# Reading an antibody interface, side chain by side chain

The target was S-adenosylmethionine tRNA ribosyltransferase from Alphaproteobacteria, or possibly one domain of it: MTEAKDLRGQLRAEILALTAARGPGKSICPSEAARAVRPEDWNRFMTETRRVAVQMAEAGEIEILRKGKPIAPDEVRGVIRLRRPVTGL

The starting binder was an antibody Fv: VH: QITLKESGPTLVKPTQTLTLTCTVSGFSLTRNLVNWIRQPPGKALEWLGVILVNGYTAYNAAFMSRLTITKDNSKNQVVLTMNNMDPVDTATYYCARTAPNSYSSRFDYWGQGTLVTVSS VL: DIQMTQSPSSLSASVGDRVTITCKASQDKRFDVAWYQQKPGKAPKLLIYQANDLETGVPDRFSGSGYGTDFTFTISSLQPEDIATYFCQQTYFRPFTFGQGTKLEIK

Backbone model:
């Protein structure tokens, strides 16, 4: 349980750092966060990375985009990108 | 000091529309989420929906056909509108904040609640 | 929707007793469970999140445990002010769902 909580915390921290560094209105791929946390086996953690992103979007920390448009967290499918909320800093 | 307070009518008739206002203080709606949650007498809490910082909403599918949540960031108000009320909708209605800096939807501050009775 | 089933529905215990309440999720929730206290006529108060993390300002006699589908809430030494109904909540997917509650009374 502690290791699973640590992984989620690390992925959340990276998503926040990367979206902040990318700047307002710009987005990241979720794999950027997974690679930062797990550079040698990041692809094994893509499902967890997407799950963390959904929970962060549910909590309002980020927006999830598909084809450049914001989508609801329960509509997440296919290729997505992540960014800071447009109305919040 | 963080507070939330529900206001609006306490008695509505069947088929009428309920409008409740949640007034918040001590935090900004531009950075925080407010949820509506209800509790029928003697029953479990039911999550109704949330309004996100960007103004998008998410609703419990059981209610989404008759539920609207809006907000006014400058007035610190989140408004619940629920159409076509029925006696089974009698409940205490709460607004509650999603705990910030979190990747789970837990509710750290709640309003006192307002009992809404739906009867003829 | 994910169902959260609590047991017992009510219990009565003496001051100083160890009290245990359980919550079962209809699907694997890992550690995504919170616990609330609701005193009569009041709104719920968050006590525990992520199965076993104590909310700031909550006395350490309250604790939680569990992973997956079975979760336990414990009061190590019951105090008179702990008279309340206690609810679990899954915090993972919408709609967020709550247990039906356990009413705790002091003998």
């Amino acid at each position: 349980m502690t290791e699973a909580k640590d992984l989620r915390g690390q992925l959340r921290a990276e998503i926040l750092a990367l979206t902040a560094a990318r700047g307002p209105g710009k987005s990241i791929c979720p794999s950027e966060a997974a690679r930062a946390v797990r550079p040698e086996d990041w692809n094994r953690f893509m499902t967890e990375t997407r799950r963390v992103a959904v929970q962060m979007a549910e909590a309002g920390e980020i927006e999830i985009l598909r084809k450049g448009k914001p989508i609801a967290p329960d509509e997440v499918r296919g290729v997505i990108r992540l960014r800071r909320p447009v109305t919040g800093l | 000091q963080i507070t939330l307070k529900e206001s609006g009518p306490t008695l509505v008739k069947p088929t009428q529309t309920l409008t409740l206002t949640c007034t918040v203080s001590g935090f900004s709606l531009t950075r925080n989420l407010v949820n509506w949650i209800r509790q029928p007498p003697g029953k479990a809490l039911e999550w109704l929906g949330v309004i996100l910082v960007n103004g998008y909403t998410a609703y419990n599918a059981a209610f989404m056909s008759r539920l609207t949540i809006t907000k006014d960031n400058s007035k610190n108000q989140v408004v619940l509108t629920m159409n076509n009320m029925d006696p089974v909708d009698t409940a205490t209605y709460y607004c509650a904040r999603t705990a910030p800096n979190s990747y789970s939807s837990r509710f750290d501050y709640w309003g006192q609640g307002t009992l809404v009775t739906v009867s003829s | 929707d994910i169902q959260m089933t609590q047991s017992p529905s009510s219990l009565s215990a003496s001051v100083g007793d160890r009290v245990t309440i359980t919550c079962k999720a209809s699907q694997d929730k890992r550690f995504d469970v919170a616990w609330y206290q609701q005193k009569p006529g009041k709104a719920p108060k968050l006590l525990i999140y992520q199965a076993n993390d104590l909310e700031t300002g909550v006395p350490d006699r309250f604790s939680g445990s569990g992973y997956g589908t079975d979760f336990t809430f414990t009061i190590s030494s019951l105090q008179p002010e702990d008279i309340a109904t206690y609810f679990c909540q899954q915090t993972y997917f919408r709609p967020f769902t709550f247990g039906q509650g356990t009413k705790l009374e002091i003998k």

The site lay mostly on two target helices. One presented K5, R8 and R12, and the other E48, R51, Q55 and E58, with E63 on a nearby strand and P73 and D74 in a loop. Binder residues are labelled heavy or light, and numbering runs sequentially along each chain. All structures and binding outcomes here were computed by a model, and none was measured.

## Round 1: Light position 94

The first replacement was R to I at light position 94, in CDR-L3. The arginine rested against target E58 and formed salt bridges with E58 and D74.

The result was a predicted loss, so the starting design stayed. The variant could not be placed reliably, but removing a positive charge beside two carboxylates was the likely cost.

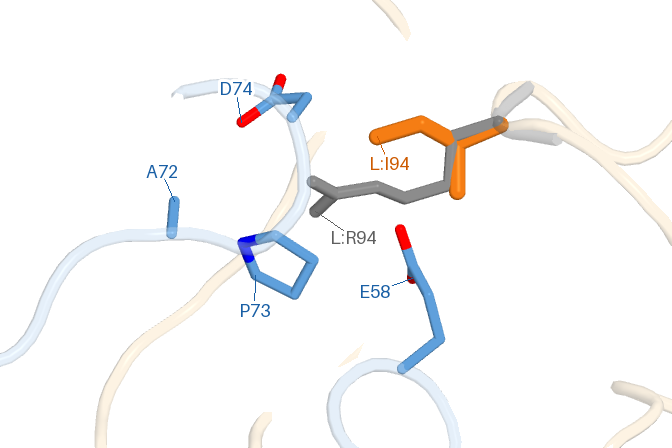
R to I at light position 94, with the old side chain gray, the new one orange, and target E58, A72, P73 and D74 blue. In every panel, a dashed line is a polar contact in that particular model; the text counts only contacts that most of the models share.

## Round 2: Heavy position 54

In CDR-H2, N to K at heavy position 54 changed a residue that hydrogen-bonded to target E63.

The modelled interface improved, and the lysine was carried forward. It made a salt bridge with E63, which probably favored a charged partner over a neutral amide. Other contacts shifted too: heavy L33 moved from target A59 to E58, and heavy L52 settled against target E58 and P73. Light Y92 and R94 lost their packing against target Q55 and E58, respectively.

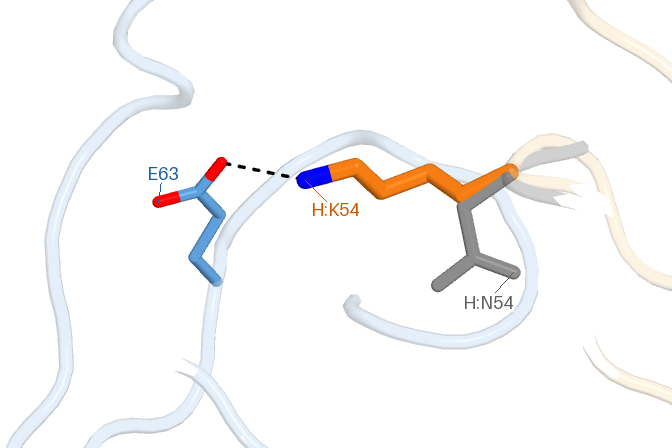
N to K at heavy position 54, beside target E63.

## Round 3: Light position 32

Next came D to Q at light position 32, in CDR-L1, where the aspartate formed a salt bridge with target R8.

A large predicted loss followed, and the aspartate stayed. No dependable bound structure emerged. Glutamine is longer and uncharged, so it presumably could not reproduce the pairing with arginine.

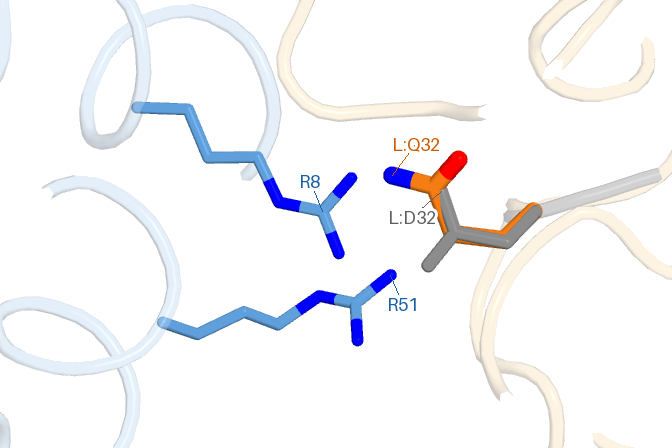
D to Q at light position 32, with target R8 and R51.

## Round 4: Heavy position 52

The CDR-H2 leucine lying against target E58 and P73 was changed by L to F at heavy position 52.

This was predicted to be very harmful and was dropped. The model left the binding arrangement uncertain, though the bulkier ring may have exceeded the available space.

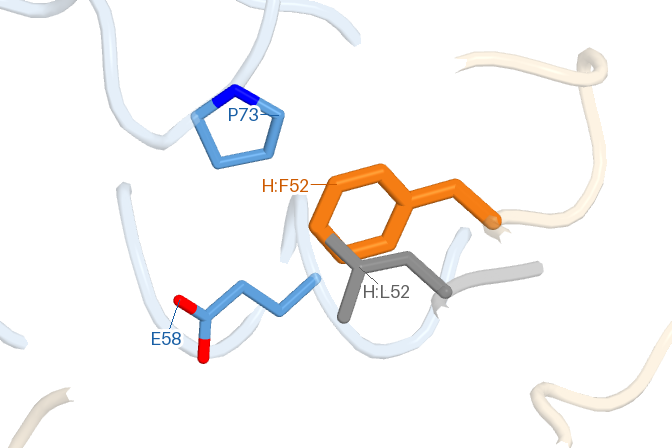
L to F at heavy position 52, near target E58 and P73.

## Round 5: Light position 31

F to E at light position 31 replaced a CDR-L1 ring that nestled among target M1, A4, K5 and R8.

The modelled interface deteriorated sharply, and phenylalanine was retained. The new contacts could not be assigned with confidence. Although a glutamate might attract K5 and R8, lysine and arginine also have long hydrocarbon stems, and covering that surface probably mattered more here.

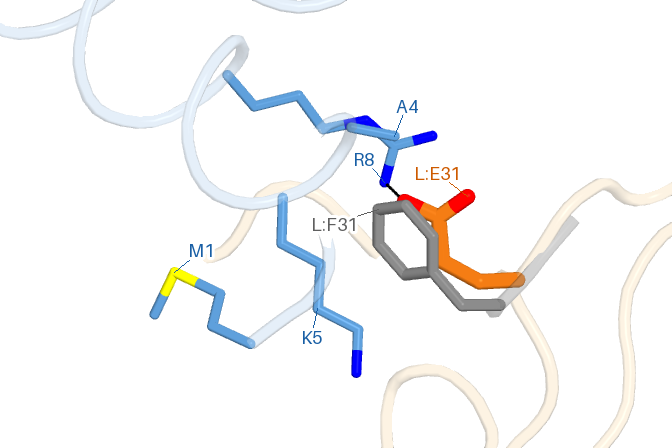
F to E at light position 31, among target M1, A4, K5 and R8.

## Round 6: Light position 94

This round tried R to K at light position 94. In the best design so far, the arginine had a salt bridge with target E58.

The replacement brought a predicted gain and was kept. Lysine preserved the bridge, while heavy V53 gained a backbone-to-backbone hydrogen bond with target E58. Together with round 1, this suggested that positive charge mattered, and that lysine's smaller tip might let neighboring loops sit better.

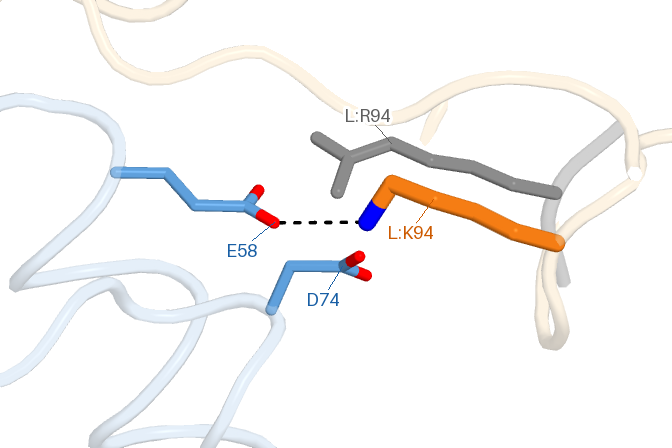
R to K at light position 94, with target E58 and D74.

## Round 7: Heavy position 33

In CDR-H1, L to I at heavy position 33 reshaped a side chain that leaned on target E58.

The prediction was essentially unchanged, so leucine stayed. Isoleucine touched E58 as well, as might be expected of so similar a residue. Elsewhere, light A51 gained contact with target M1, and heavy K54 lost its bridge to target E63.

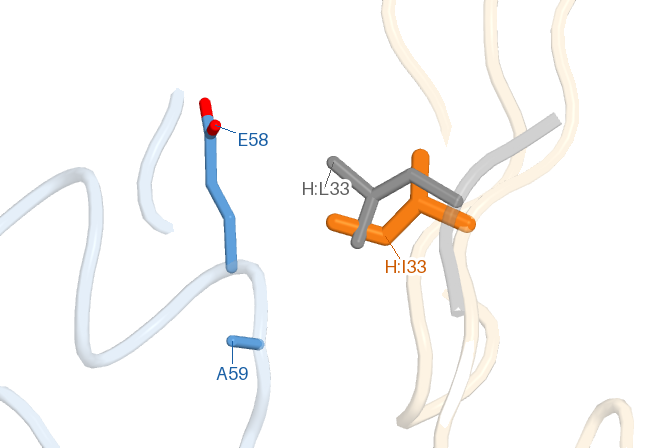
L to I at heavy position 33, beside target E58 and A59.

## Round 8: Heavy position 33

The same leucine, still against target E58, next underwent L to N at heavy position 33.

This was predicted to be helpful, and it entered the best design so far. Asparagine hydrogen-bonded to the backbone of E58, which neither leucine's nor isoleucine's side chain can do. That bond plausibly outweighed the losses at heavy V53, which gave up its own bond to target E58 and its packing against A59 and G60. Light A51 also met target M1.

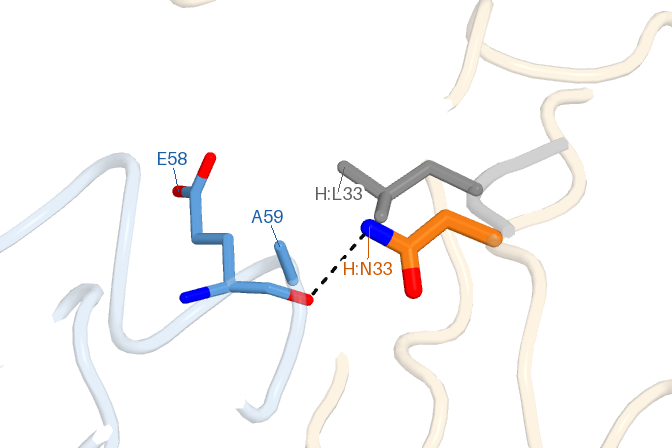
L to N at heavy position 33, beside target E58 and A59.

## Round 9: Heavy position 52

L to R at heavy position 52 revisited the leucine touching target E58 and P73.

The predicted loss was large, and leucine remained. Yet arginine kept both contacts and added salt bridges with target E58 and D74, so its own contacts did not explain the result. The cost may have arisen from accommodating a larger residue: heavy A58 lost contact with target D74, and light R30 came near the like-charged target R51, although light Y92 gained contact with target Q55.

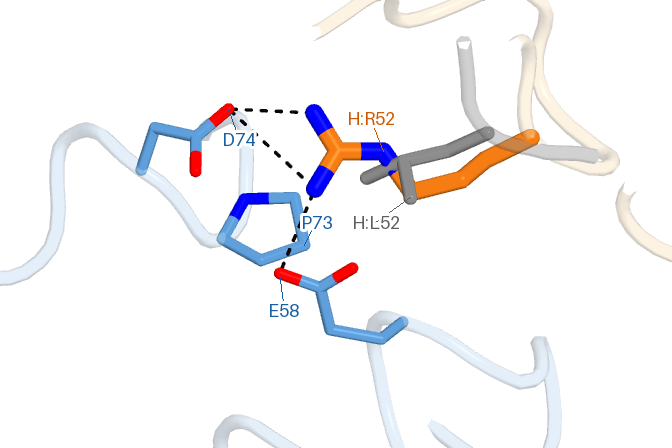
L to R at heavy position 52, with target E58, P73 and D74.

## Round 10: Light position 31

F to I at light position 31 exchanged the ring contacting target M1, A4, K5 and R8 for a branched hydrocarbon.

The modelled interface deteriorated, and the replacement was set aside. Isoleucine only grazed R8. Light R30 and heavy Y103 found new contacts, but the heavy chain lost packing against target R12, P73 and D74. Hydrophobicity alone seemed insufficient without the ring's broad face.

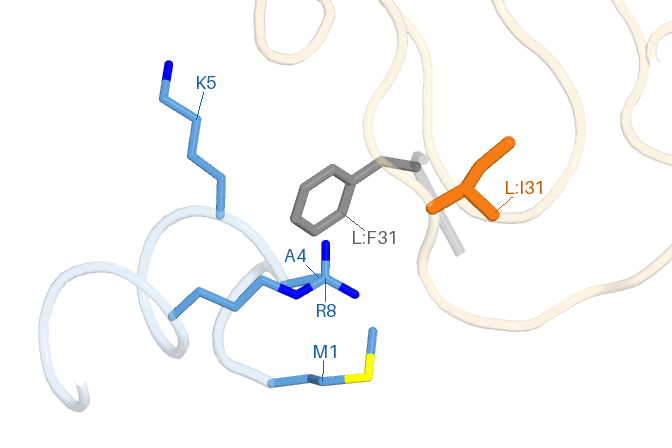
F to I at light position 31, among target M1, A4, K5 and R8.

## Round 11: Heavy position 53

V to I at heavy position 53 enlarged a CDR-H2 residue that only brushed target E58, A59 and G60.

It was predicted to be harmless, with no clear benefit, and was not adopted. Isoleucine sat more closely against A59, apparently too small an addition to matter.

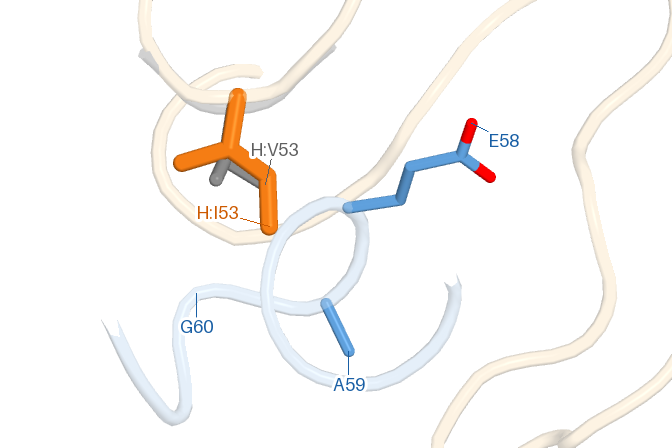
V to I at heavy position 53, near target E58, A59 and G60.

## Round 12: Heavy position 104

In CDR-H3, S to G at heavy position 104 removed a side chain in marginal contact with target Q55.

Predicted binding stayed about level, and serine was retained. Glycine skimmed target R51 and Q55, suggesting that neither residue contributed much here.

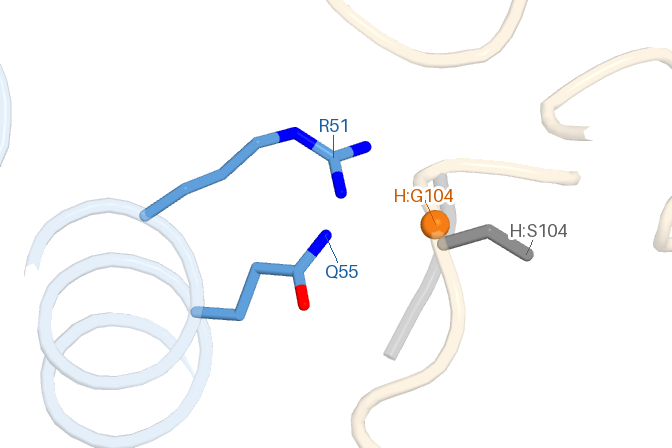
S to G at heavy position 104, with target R51 and Q55.

## Round 13: Heavy position 54

K to I at heavy position 54 replaced the lysine paired with target E63.

A predicted loss left the lysine in place. Isoleucine made only glancing contact with target A57, while heavy Y103 gained packing against target Q55. The missing polar partner for E63 was the likely cause, though round 7 had lost that bridge without a net penalty.

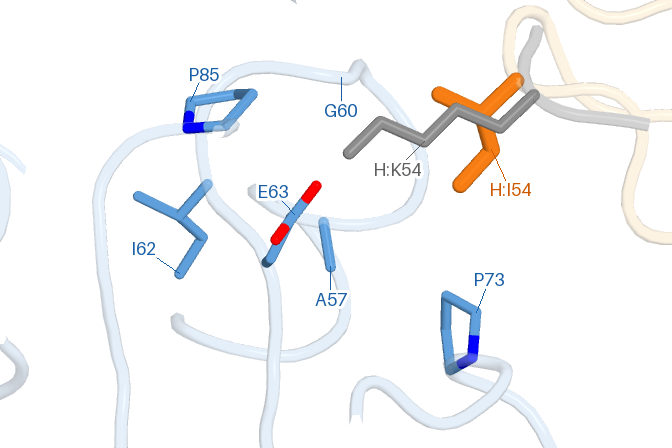
K to I at heavy position 54, with target residues including A57, G60 and E63.

## Round 14: Heavy position 31 and light position 31

Two replacements came together: R to K at heavy position 31 and F to I at light position 31. The arginine had no consistent target contact, while the phenylalanine lay against target M1, A4, K5 and R8.

The pair was predicted to be harmful, and neither was kept. Lysine found no steady partner, and isoleucine again scarcely reached R8. Light R30 and Q50 gained contacts, while heavy A58 lost target D74. The resemblance to round 10 pointed to the missing ring.

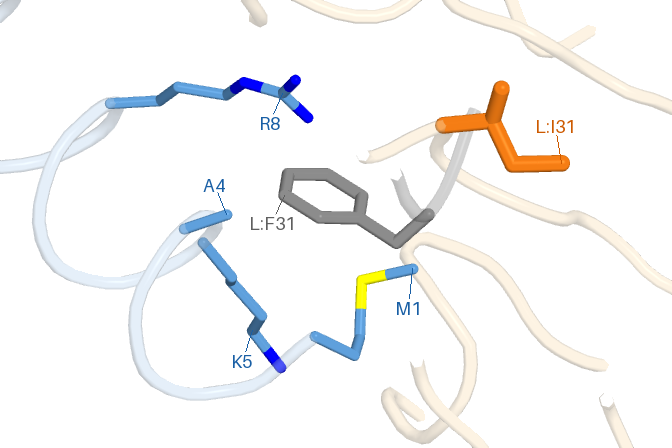
F to I at light position 31, with target M1, A4, K5 and R8.

## Round 15: Heavy position 103 and light position 29

Y to L at heavy position 103 was combined with K to I at light position 29. The CDR-H3 tyrosine lay across target R8, G9 and R12 and made a backbone hydrogen bond to Q55. The CDR-L1 lysine had no lasting target contact.

The modelled interface improved, and both replacements were kept. Leucine retained the hydrogen bond and the contacts with R8 and R12, trading packing against G9 for Q55. Light I29 had no steady contact either. Leucine may have fitted better between the helices, but neither replacement was tested alone, so the credit could not be assigned.

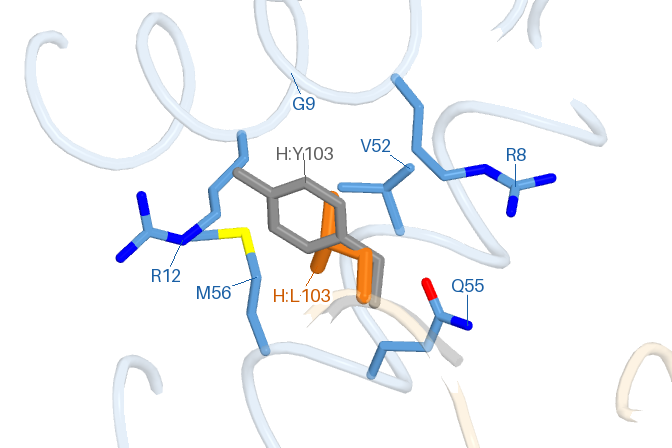
Y to L at heavy position 103, with target residues including R8, G9, R12 and Q55.

## The final design

The best design overall carried heavy N33, K54 and L103 with light I29 and K94. It showed a large predicted gain over the start, with a confidently modelled interface.

Its sequence was: VH: QITLKESGPTLVKPTQTLTLTCTVSGFSLTRNNVNWIRQPPGKALEWLGVILVKGYTAYNAAFMSRLTITKDNSKNQVVLTMNNMDPVDTATYYCARTAPNSLSSRFDYWGQGTLVTVSS VL: DIQMTQSPSSLSASVGDRVTITCKASQDIRFDVAWYQQKPGKAPKLLIYQANDLETGVPDRFSGSGYGTDFTFTISSLQPEDIATYFCQQTYFKPFTFGQGTKLEIK

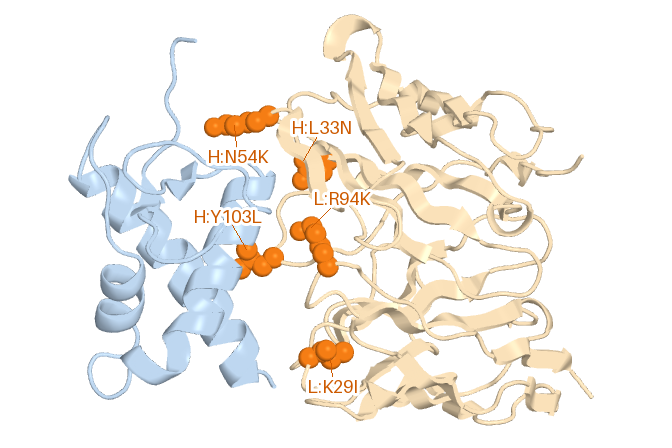
The final complex, with the target pale blue, the binder pale orange, and side chains that differ from the start as orange spheres.

## What this target wanted from a binder

At the target's basic N-terminal end, the predictions favored an aromatic ring at light 31 and an aspartate at light 32, which finally bridged target R8 and R51. Light D53 paired with target K5 but was never varied. Leucine at heavy 103, spanning the helices, was favored in combination with light I29.

On the acidic side, they favored lysines at light 94 and heavy 54, facing target E58 and E63, an asparagine at heavy 33 to bond with the E58 backbone, and a leucine at heavy 52 against target E58 and P73. The small changes tried at heavy 53 and 104 mattered little.

The predictions argued against removing the light 31 ring, neutralizing light 32, or putting isoleucine at light 94 or heavy 54. They also disfavored larger side chains at heavy 52, even one that added salt bridges.